A nanobody against the ribonuclease VapC

An arginine sat at the end of a helix on the bacterial ribonuclease VapC, and three residues of our starting nanobody reached for it at once. Around it lay a hydrophobic patch and an acidic loop. Every structure and every binding effect I describe was computed, and none was measured.

The target was: MISLDTTFLIDLQREMAGTGVGPASRWLTENEEDCGVCAICLGELAEGLPQPDHPVLDYLLQRFVLLPVDRSVALSYGKLVRLLRSRGKLIGTNDLWIAATALAHGIPLLTRNLEELRQVPGLRVMTY

The starting binder was: DVQLQASGGGSVQAGGSLRLSCVASQNISNALSVGWYRQVPGSQRERVALIIFNAPDYAGSVEGRFTISRDNAKNSIYLQMNNLKPEDSAVYYCRANLRSVYWGQGTQVTVSS

Predicted starting complex, target first:
Amino acid sequence: MISLDTTFLIDLQREMAGTGVGPASRWLTENEEDCGVCAICLGELAEGLPQPDHPVLDYLLQRFVLLPVDRSVALSYGKLVRLLRSRGKLIGTNDLWIAATALAHGIPLLTRNLEELRQVPGLRVMTY
Amino acid sequence: DVQLQASGGGSVQAGGSLRLSCVASQNISNALSVGWYRQVPGSQRERVALIIFNAPDYAGSVEGRFTISRDNAKNSIYLQMNNLKPEDSAVYYCRANLRSVYWGQGTQVTVSS
Repeated sequence: MISLDTTFLIDLQREMAGTGVGPASRWLTENEEDCGVCAICLGELAEGLPQPDHPVLDYLLQRFVLLPVDRSVALSYGKLVRLLRSRGKLIGTNDLWIAATALAHGIPLLTRNLEELRQVPGLRVMTY
Repeated sequence: DVQLQASGGGSVQAGGSLRLSCVASQNISNALSVGWYRQVPGSQRERVALIIFNAPDYAGSVEGRFTISRDNAKNSIYLQMNNLKPEDSAVYYCRANLRSVYWGQGTQVTVSS
């Protein structure tokens, strides 16, 4: 399984809405792994949509596995925040939740935000 | 679980035409992509033609000669192959990308000089 980040979901939504085949849809077409969506990423996508119950949200939830914030994710987040603070690293809170979700599931994260996410110990990072 | 059944392969002379069909066991209308790959023995499968969302996407070697289409009411994907060349000889596999990726069993296309 591969966790999809917010930038991928935004690109995919734009390609679906009519910009045509692009990097997100091409990557997804060639991928044979199951994909998951972190709950934080879904919320970030929804923030940018023209209406709060936009049909794309239901489509994405039927297409991908929702990765909720459960106890395992929450404890992974707490451990990650303590570790990065001790090293003086500044990473945005939402990116830490997204990374903690991928770490708790033991799966790679697909993102275009490589520079920040490389600072997360044990996180496998992929790009598209 | 989706099953794909490919058919319509055969032998033709160069310059000829064939039409491949692929029937899905379930509705595939909301697939991310549907289409065709081909494989020559000893090589990896290569993309031939896909419909990604609503847009066709062709390999350069077949553009202008092949036409992909689908009929969602029949859960079917088609490949019209015109002006066939010996290098088009391969096993053609249909593929549907839904929540998971599904492959058909393939259909042989043989183009003789």

I numbered both chains sequentially, with no antibody scheme. Each candidate carried mutations in the binder and faced the incumbent, the best design up to that point.

When it came to Arg95Tyr with Leu98Ser, predicted binding got worse. In CDR3, Arg95 had hydrogen-bonded to the backbone of target Thr29, and the Leu98 backbone to target Arg63. No reliable pose emerged, and I couldn't separate the two effects.

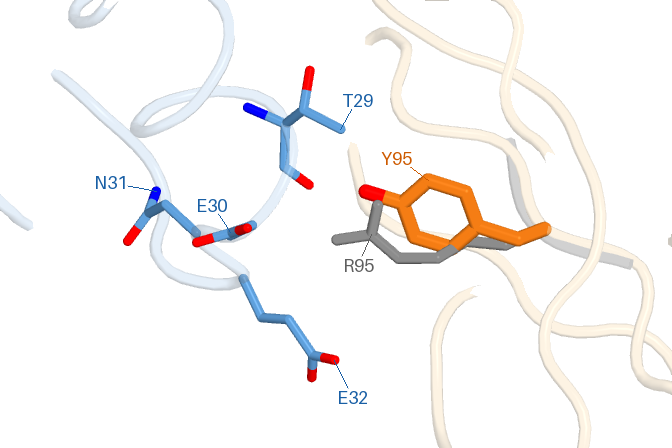
Arg95Tyr laid onto the earlier pose near target Thr29 and Glu32, with the old side chain gray, the new one orange and the target blue. Here and below, any dashes link polar atoms that lie close in one sampled model; only those that persist from model to model count as bonds in the text.

If I had to sum up the prediction for Asn97Phe with Ser100Gly in a word, it'd be worse. Asn97 had hydrogen-bonded to target Arg63 and the backbone of Leu28 and Thr29, while Ser100 only grazed target Asp34. The pose became uncertain, perhaps because a phenyl ring cannot supply those bonds.

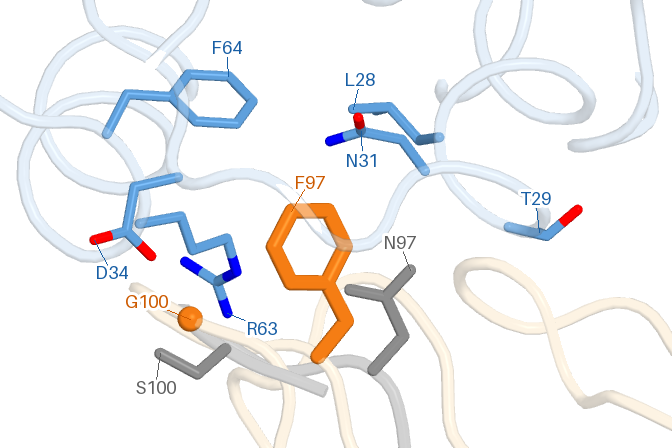
Asn97Phe and Ser100Gly with target Leu28, Thr29, Asp34 and Arg63.

Modelling Arg99Gln suggested poorer binding. This CDR3 arginine had lain against target Gln62 and bonded to its backbone, while its own backbone bonded to Arg63. Glutamine gave no dependable pose, so arginine's reach or charge probably mattered.

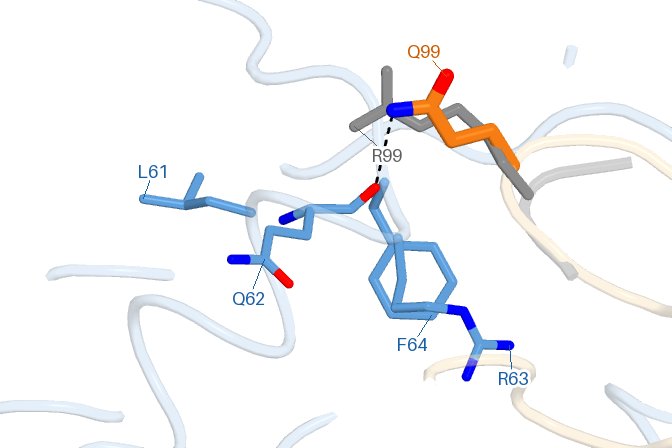
Arg99Gln with target Gln62, Arg63 and Phe64.

Ala55Val with Asn97Phe was probably a worse binder. Ala55, in CDR2, had merely brushed target Val21, whereas Asn97 had made several hydrogen bonds. The complex could not be placed with confidence. Suspicion fell on phenylalanine again, though it was never tested alone.

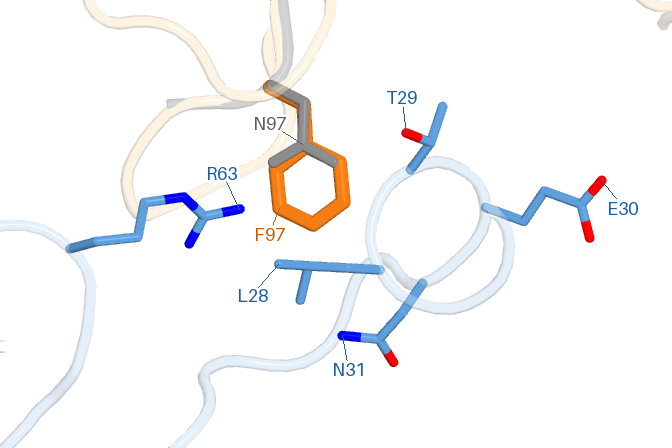
Asn97Phe laid onto the earlier pose near target Leu28, Thr29 and Arg63.

With Asn97Lys and Ser100Pro, predicted binding stayed about where it was. Lysine traded asparagine's bonds for one to the backbone of target Asn31, and proline made no lasting contact. Target Arg63 lost its bonds to the backbone of binder residues 98 and 99 but gained one to that of Asn30. Gains and losses may have cancelled, and the starting design remained the incumbent.

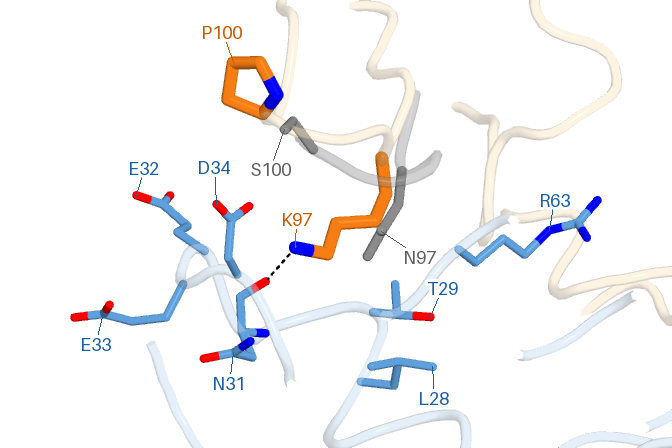
Asn97Lys and Ser100Pro with target Asn31, Asp34 and Arg63.

In a word, the prediction for Asn30Ile with Phe53Tyr was better. In CDR1, Asn30 had hardly met target Tyr59 and Gln62; now the Ile30 backbone bonded to Tyr59. In CDR2, the ring at 53 kept target Met16 and Ser25 and exchanged Leu12 for Glu15, an edge that might suit a hydroxyl. Either mutation could have helped, and both went into the new incumbent.

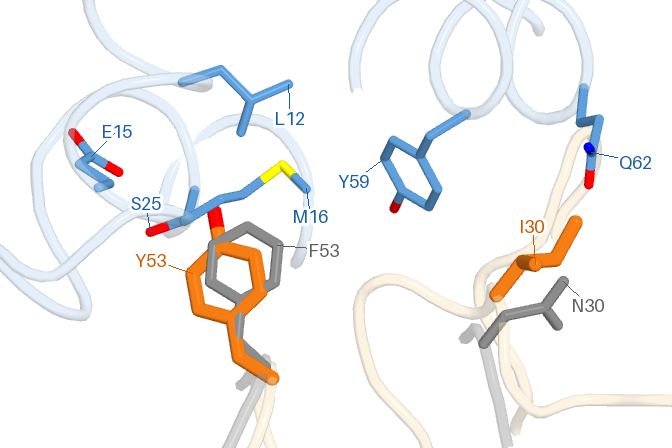
Phe53Tyr and Asn30Ile with target Leu12, Glu15, Met16, Ser25 and Tyr59.

Modelling Tyr53Phe with Asn97Phe suggested far poorer binding. Tyr53 had rested on target Glu15, Met16 and Ser25, and Asn97 had bonded to Leu28 and Arg63. No trustworthy pose remained. Since the starting design had accommodated Phe53, position 97 seemed the likelier cause.

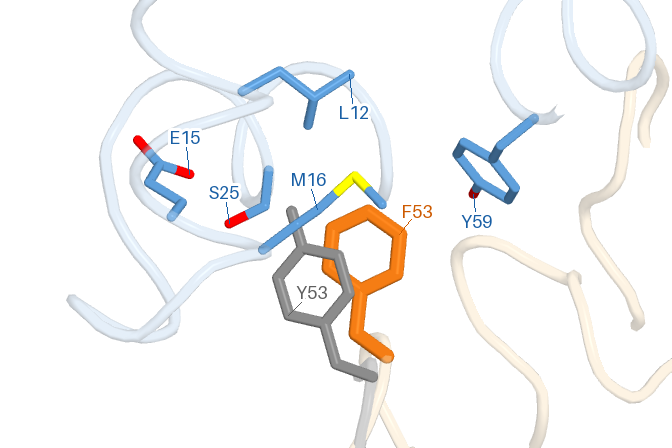
Tyr53Phe laid onto the earlier pose near target Glu15, Met16 and Ser25.

Arg95Tyr on its own was probably a much worse binder. Arginine had bonded to the backbone of target Thr29, and tyrosine left the pose unresolved. Here one mutation was enough. I inferred that a stiff, neutral ring could not replace a flexible, positive donor beside the acidic loop.

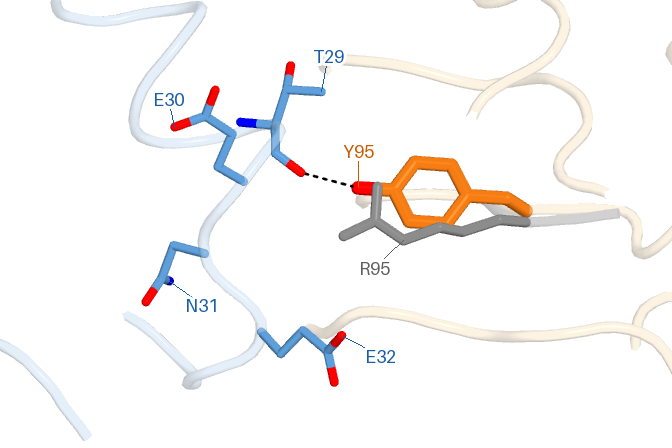
Arg95Tyr with target Thr29, Glu30, Asn31 and Glu32.

When it came to Ile30Asn with Leu98Trp, predicted binding got far worse, with no convincing pose. Both old residues had bonded through their backbones, Ile30 to target Tyr59 and Leu98 to target Arg63. Tryptophan's bulk might have disturbed CDR3, but those contacts didn't explain the result.

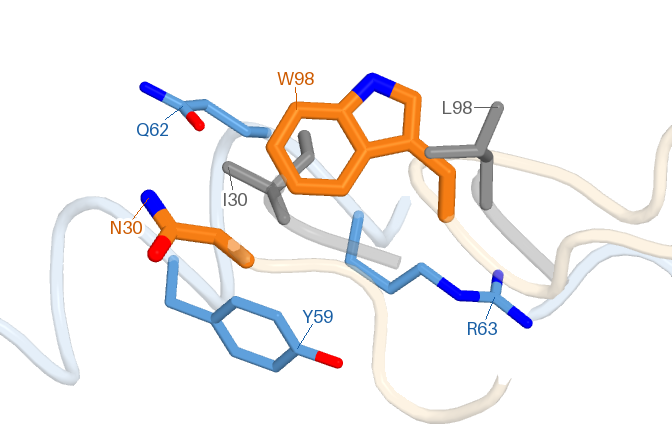
Ile30Asn and Leu98Trp with target Tyr59, Gln62 and Arg63.

I'd sum up the prediction for Leu32Tyr with Asn97Arg as far better. In CDR1, Leu32 had touched only target Leu28, while tyrosine spread across Leu12, Met16, Ser25, Leu28 and Tyr59. Arg97 gave up the bond to target Arg63 but bonded to the backbone of Leu28, Asn31 and Glu33. Binder Tyr53 also shifted from Glu15 and Ser25 toward Tyr59.

A broad ring plausibly filled the hydrophobic patch, and arginine's several donors suited backbone carbonyls. I couldn't divide the credit, and the pair became part of the incumbent.

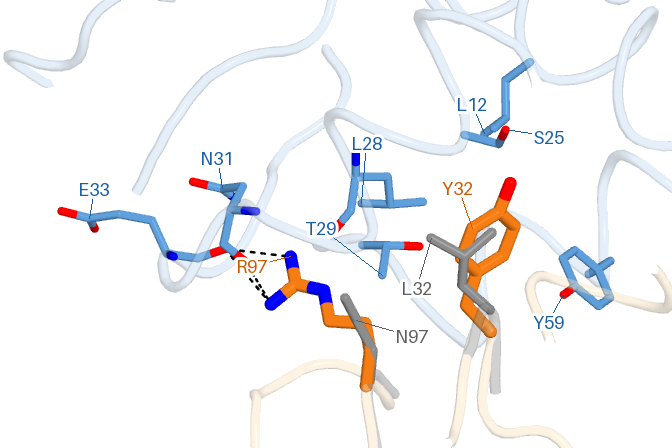
Leu32Tyr and Asn97Arg with target Leu12, Leu28, Asn31, Glu33 and Tyr59.

Modelling Tyr53Phe with Arg97Leu suggested much poorer binding. Tyr53 had leaned on target Met16 and Tyr59, and Arg97 had held the backbone of the acidic loop. No clear pose formed. Leucine's side chain, like phenylalanine's, donates no hydrogen bonds, which could explain it, though the missing hydroxyl at 53 may have contributed.

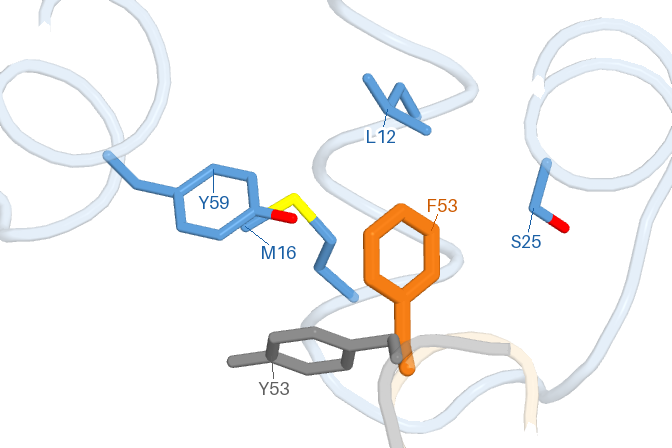
Tyr53Phe with target Met16 and Tyr59.

Ser33Ala was probably a better binder. This CDR1 serine had both touched and hydrogen-bonded to target Thr29, and alanine kept only the packing. Meanwhile, binder Arg95 gained a bond to the backbone of target Asn31. Perhaps the smaller side chain let the surfaces settle together. The incumbent now carried Ala33.

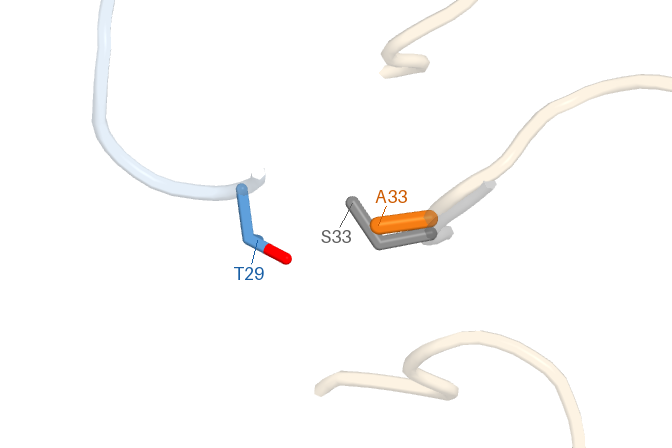
Ser33Ala with target Thr29.

With Ile30Ser and Val101His, predicted binding got much worse. The Ile30 backbone had by then been bonding to target Arg63, and Val101 in CDR3 had nestled against target Glu32. Both positions became more polar and the pose was no longer reliable, but the contacts singled out neither.

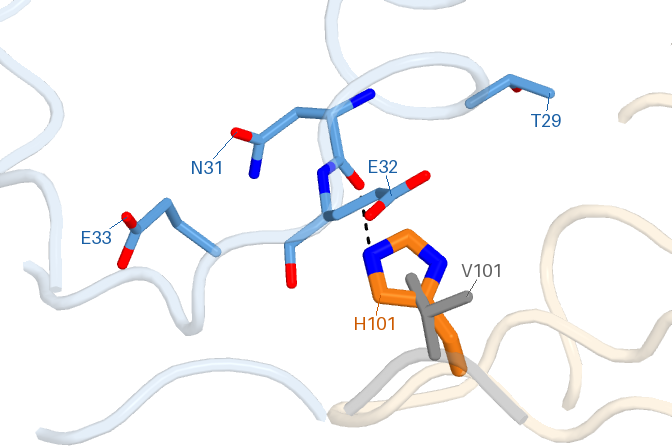
Val101His with target Asn31, Glu32 and Glu33.

My verdict on Ile52Gln with Arg99Met, as predicted, was far worse. Ile52 in CDR2 had covered target Val21, Ser25 and Thr29. Arg99 had stretched along target Arg63 and Val65 and bonded to the backbone of Phe64. No credible pose survived. Glutamine may have been too polar for that packing, and methionine lacked arginine's donors.

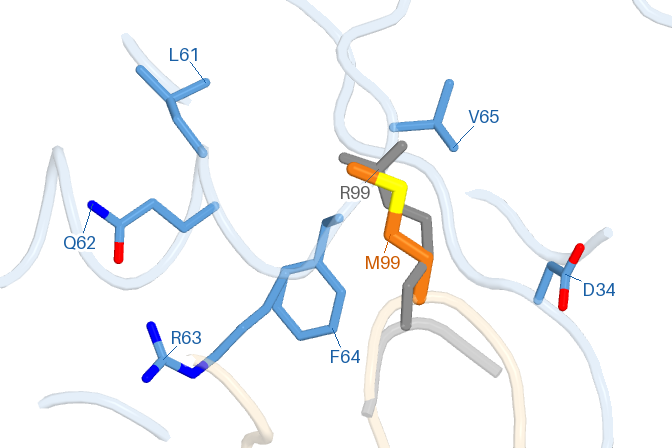
Arg99Met with target Arg63, Phe64 and Val65.

Modelling Arg95His with Arg99Val suggested far poorer binding. Arg95 had bonded to the backbone of target Thr29, Glu30 and Asn31 and formed a salt bridge with Glu32; histidine held no stable contact. Val99 still touched target Arg63 but missed Phe64 and Val65. Binder Arg97 and Trp103 each lost a hydrogen bond too. Both replacements were probably too short to do an arginine's job.

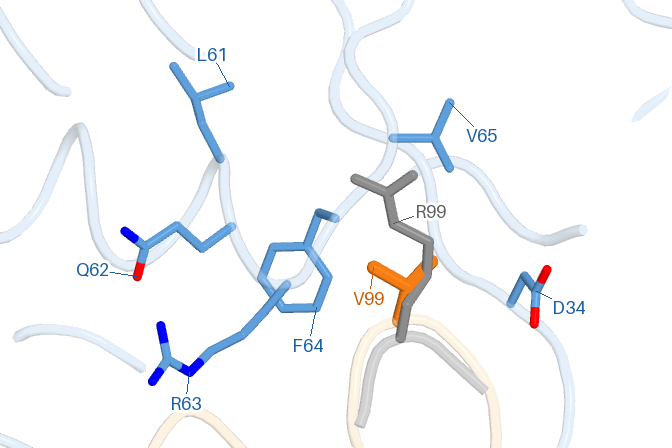
Arg99Val with target Arg63, Phe64 and Val65.

The best design overall therefore carried Asn30Ile, Leu32Tyr, Ser33Ala, Phe53Tyr and Asn97Arg. It had a confidently modelled interface and was predicted to bind far better than the start.

Its sequence was: DVQLQASGGGSVQAGGSLRLSCVASQNISIAYAVGWYRQVPGSQRERVALIIYNAPDYAGSVEGRFTISRDNAKNSIYLQMNNLKPEDSAVYYCRARLRSVYWGQGTQVTVSS

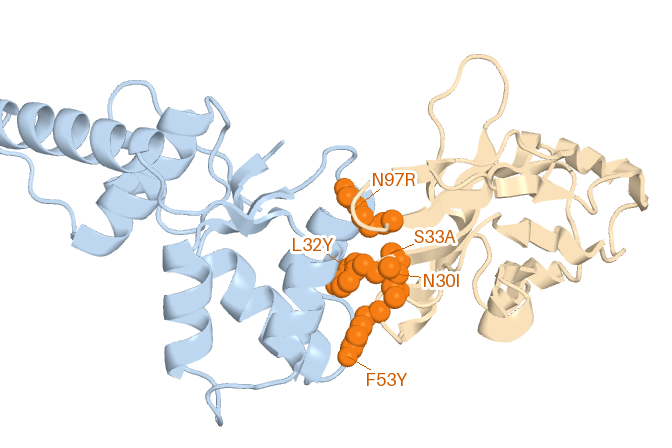
The whole final complex, with the target pale blue, the binder pale orange and the side chains that differ from the start as orange spheres.

So what did this target want? The predictions favored long, positive hydrogen-bond donors in CDR3: Arg95 and Arg97 for the target backbone from Leu28 to Glu33, and Arg99 for the stretch from Arg63 to Val65. Over the hydrophobic patch around target Met16 and Tyr59, they favored tyrosines at binder positions 32 and 53. Against target Thr29, they preferred a small alanine at 33, with Ile52 packing alongside. The best design also held Ile30, whose backbone met target Arg63, and kept the salt bridge from binder Asp57 to target Arg26.

The predictions disfavored tyrosine at 95 and glutamine at 99, each tested alone. Every other candidate that replaced either arginine, or put a nonpolar side chain at 97, was also predicted to bind worse, although those mutations always came in pairs.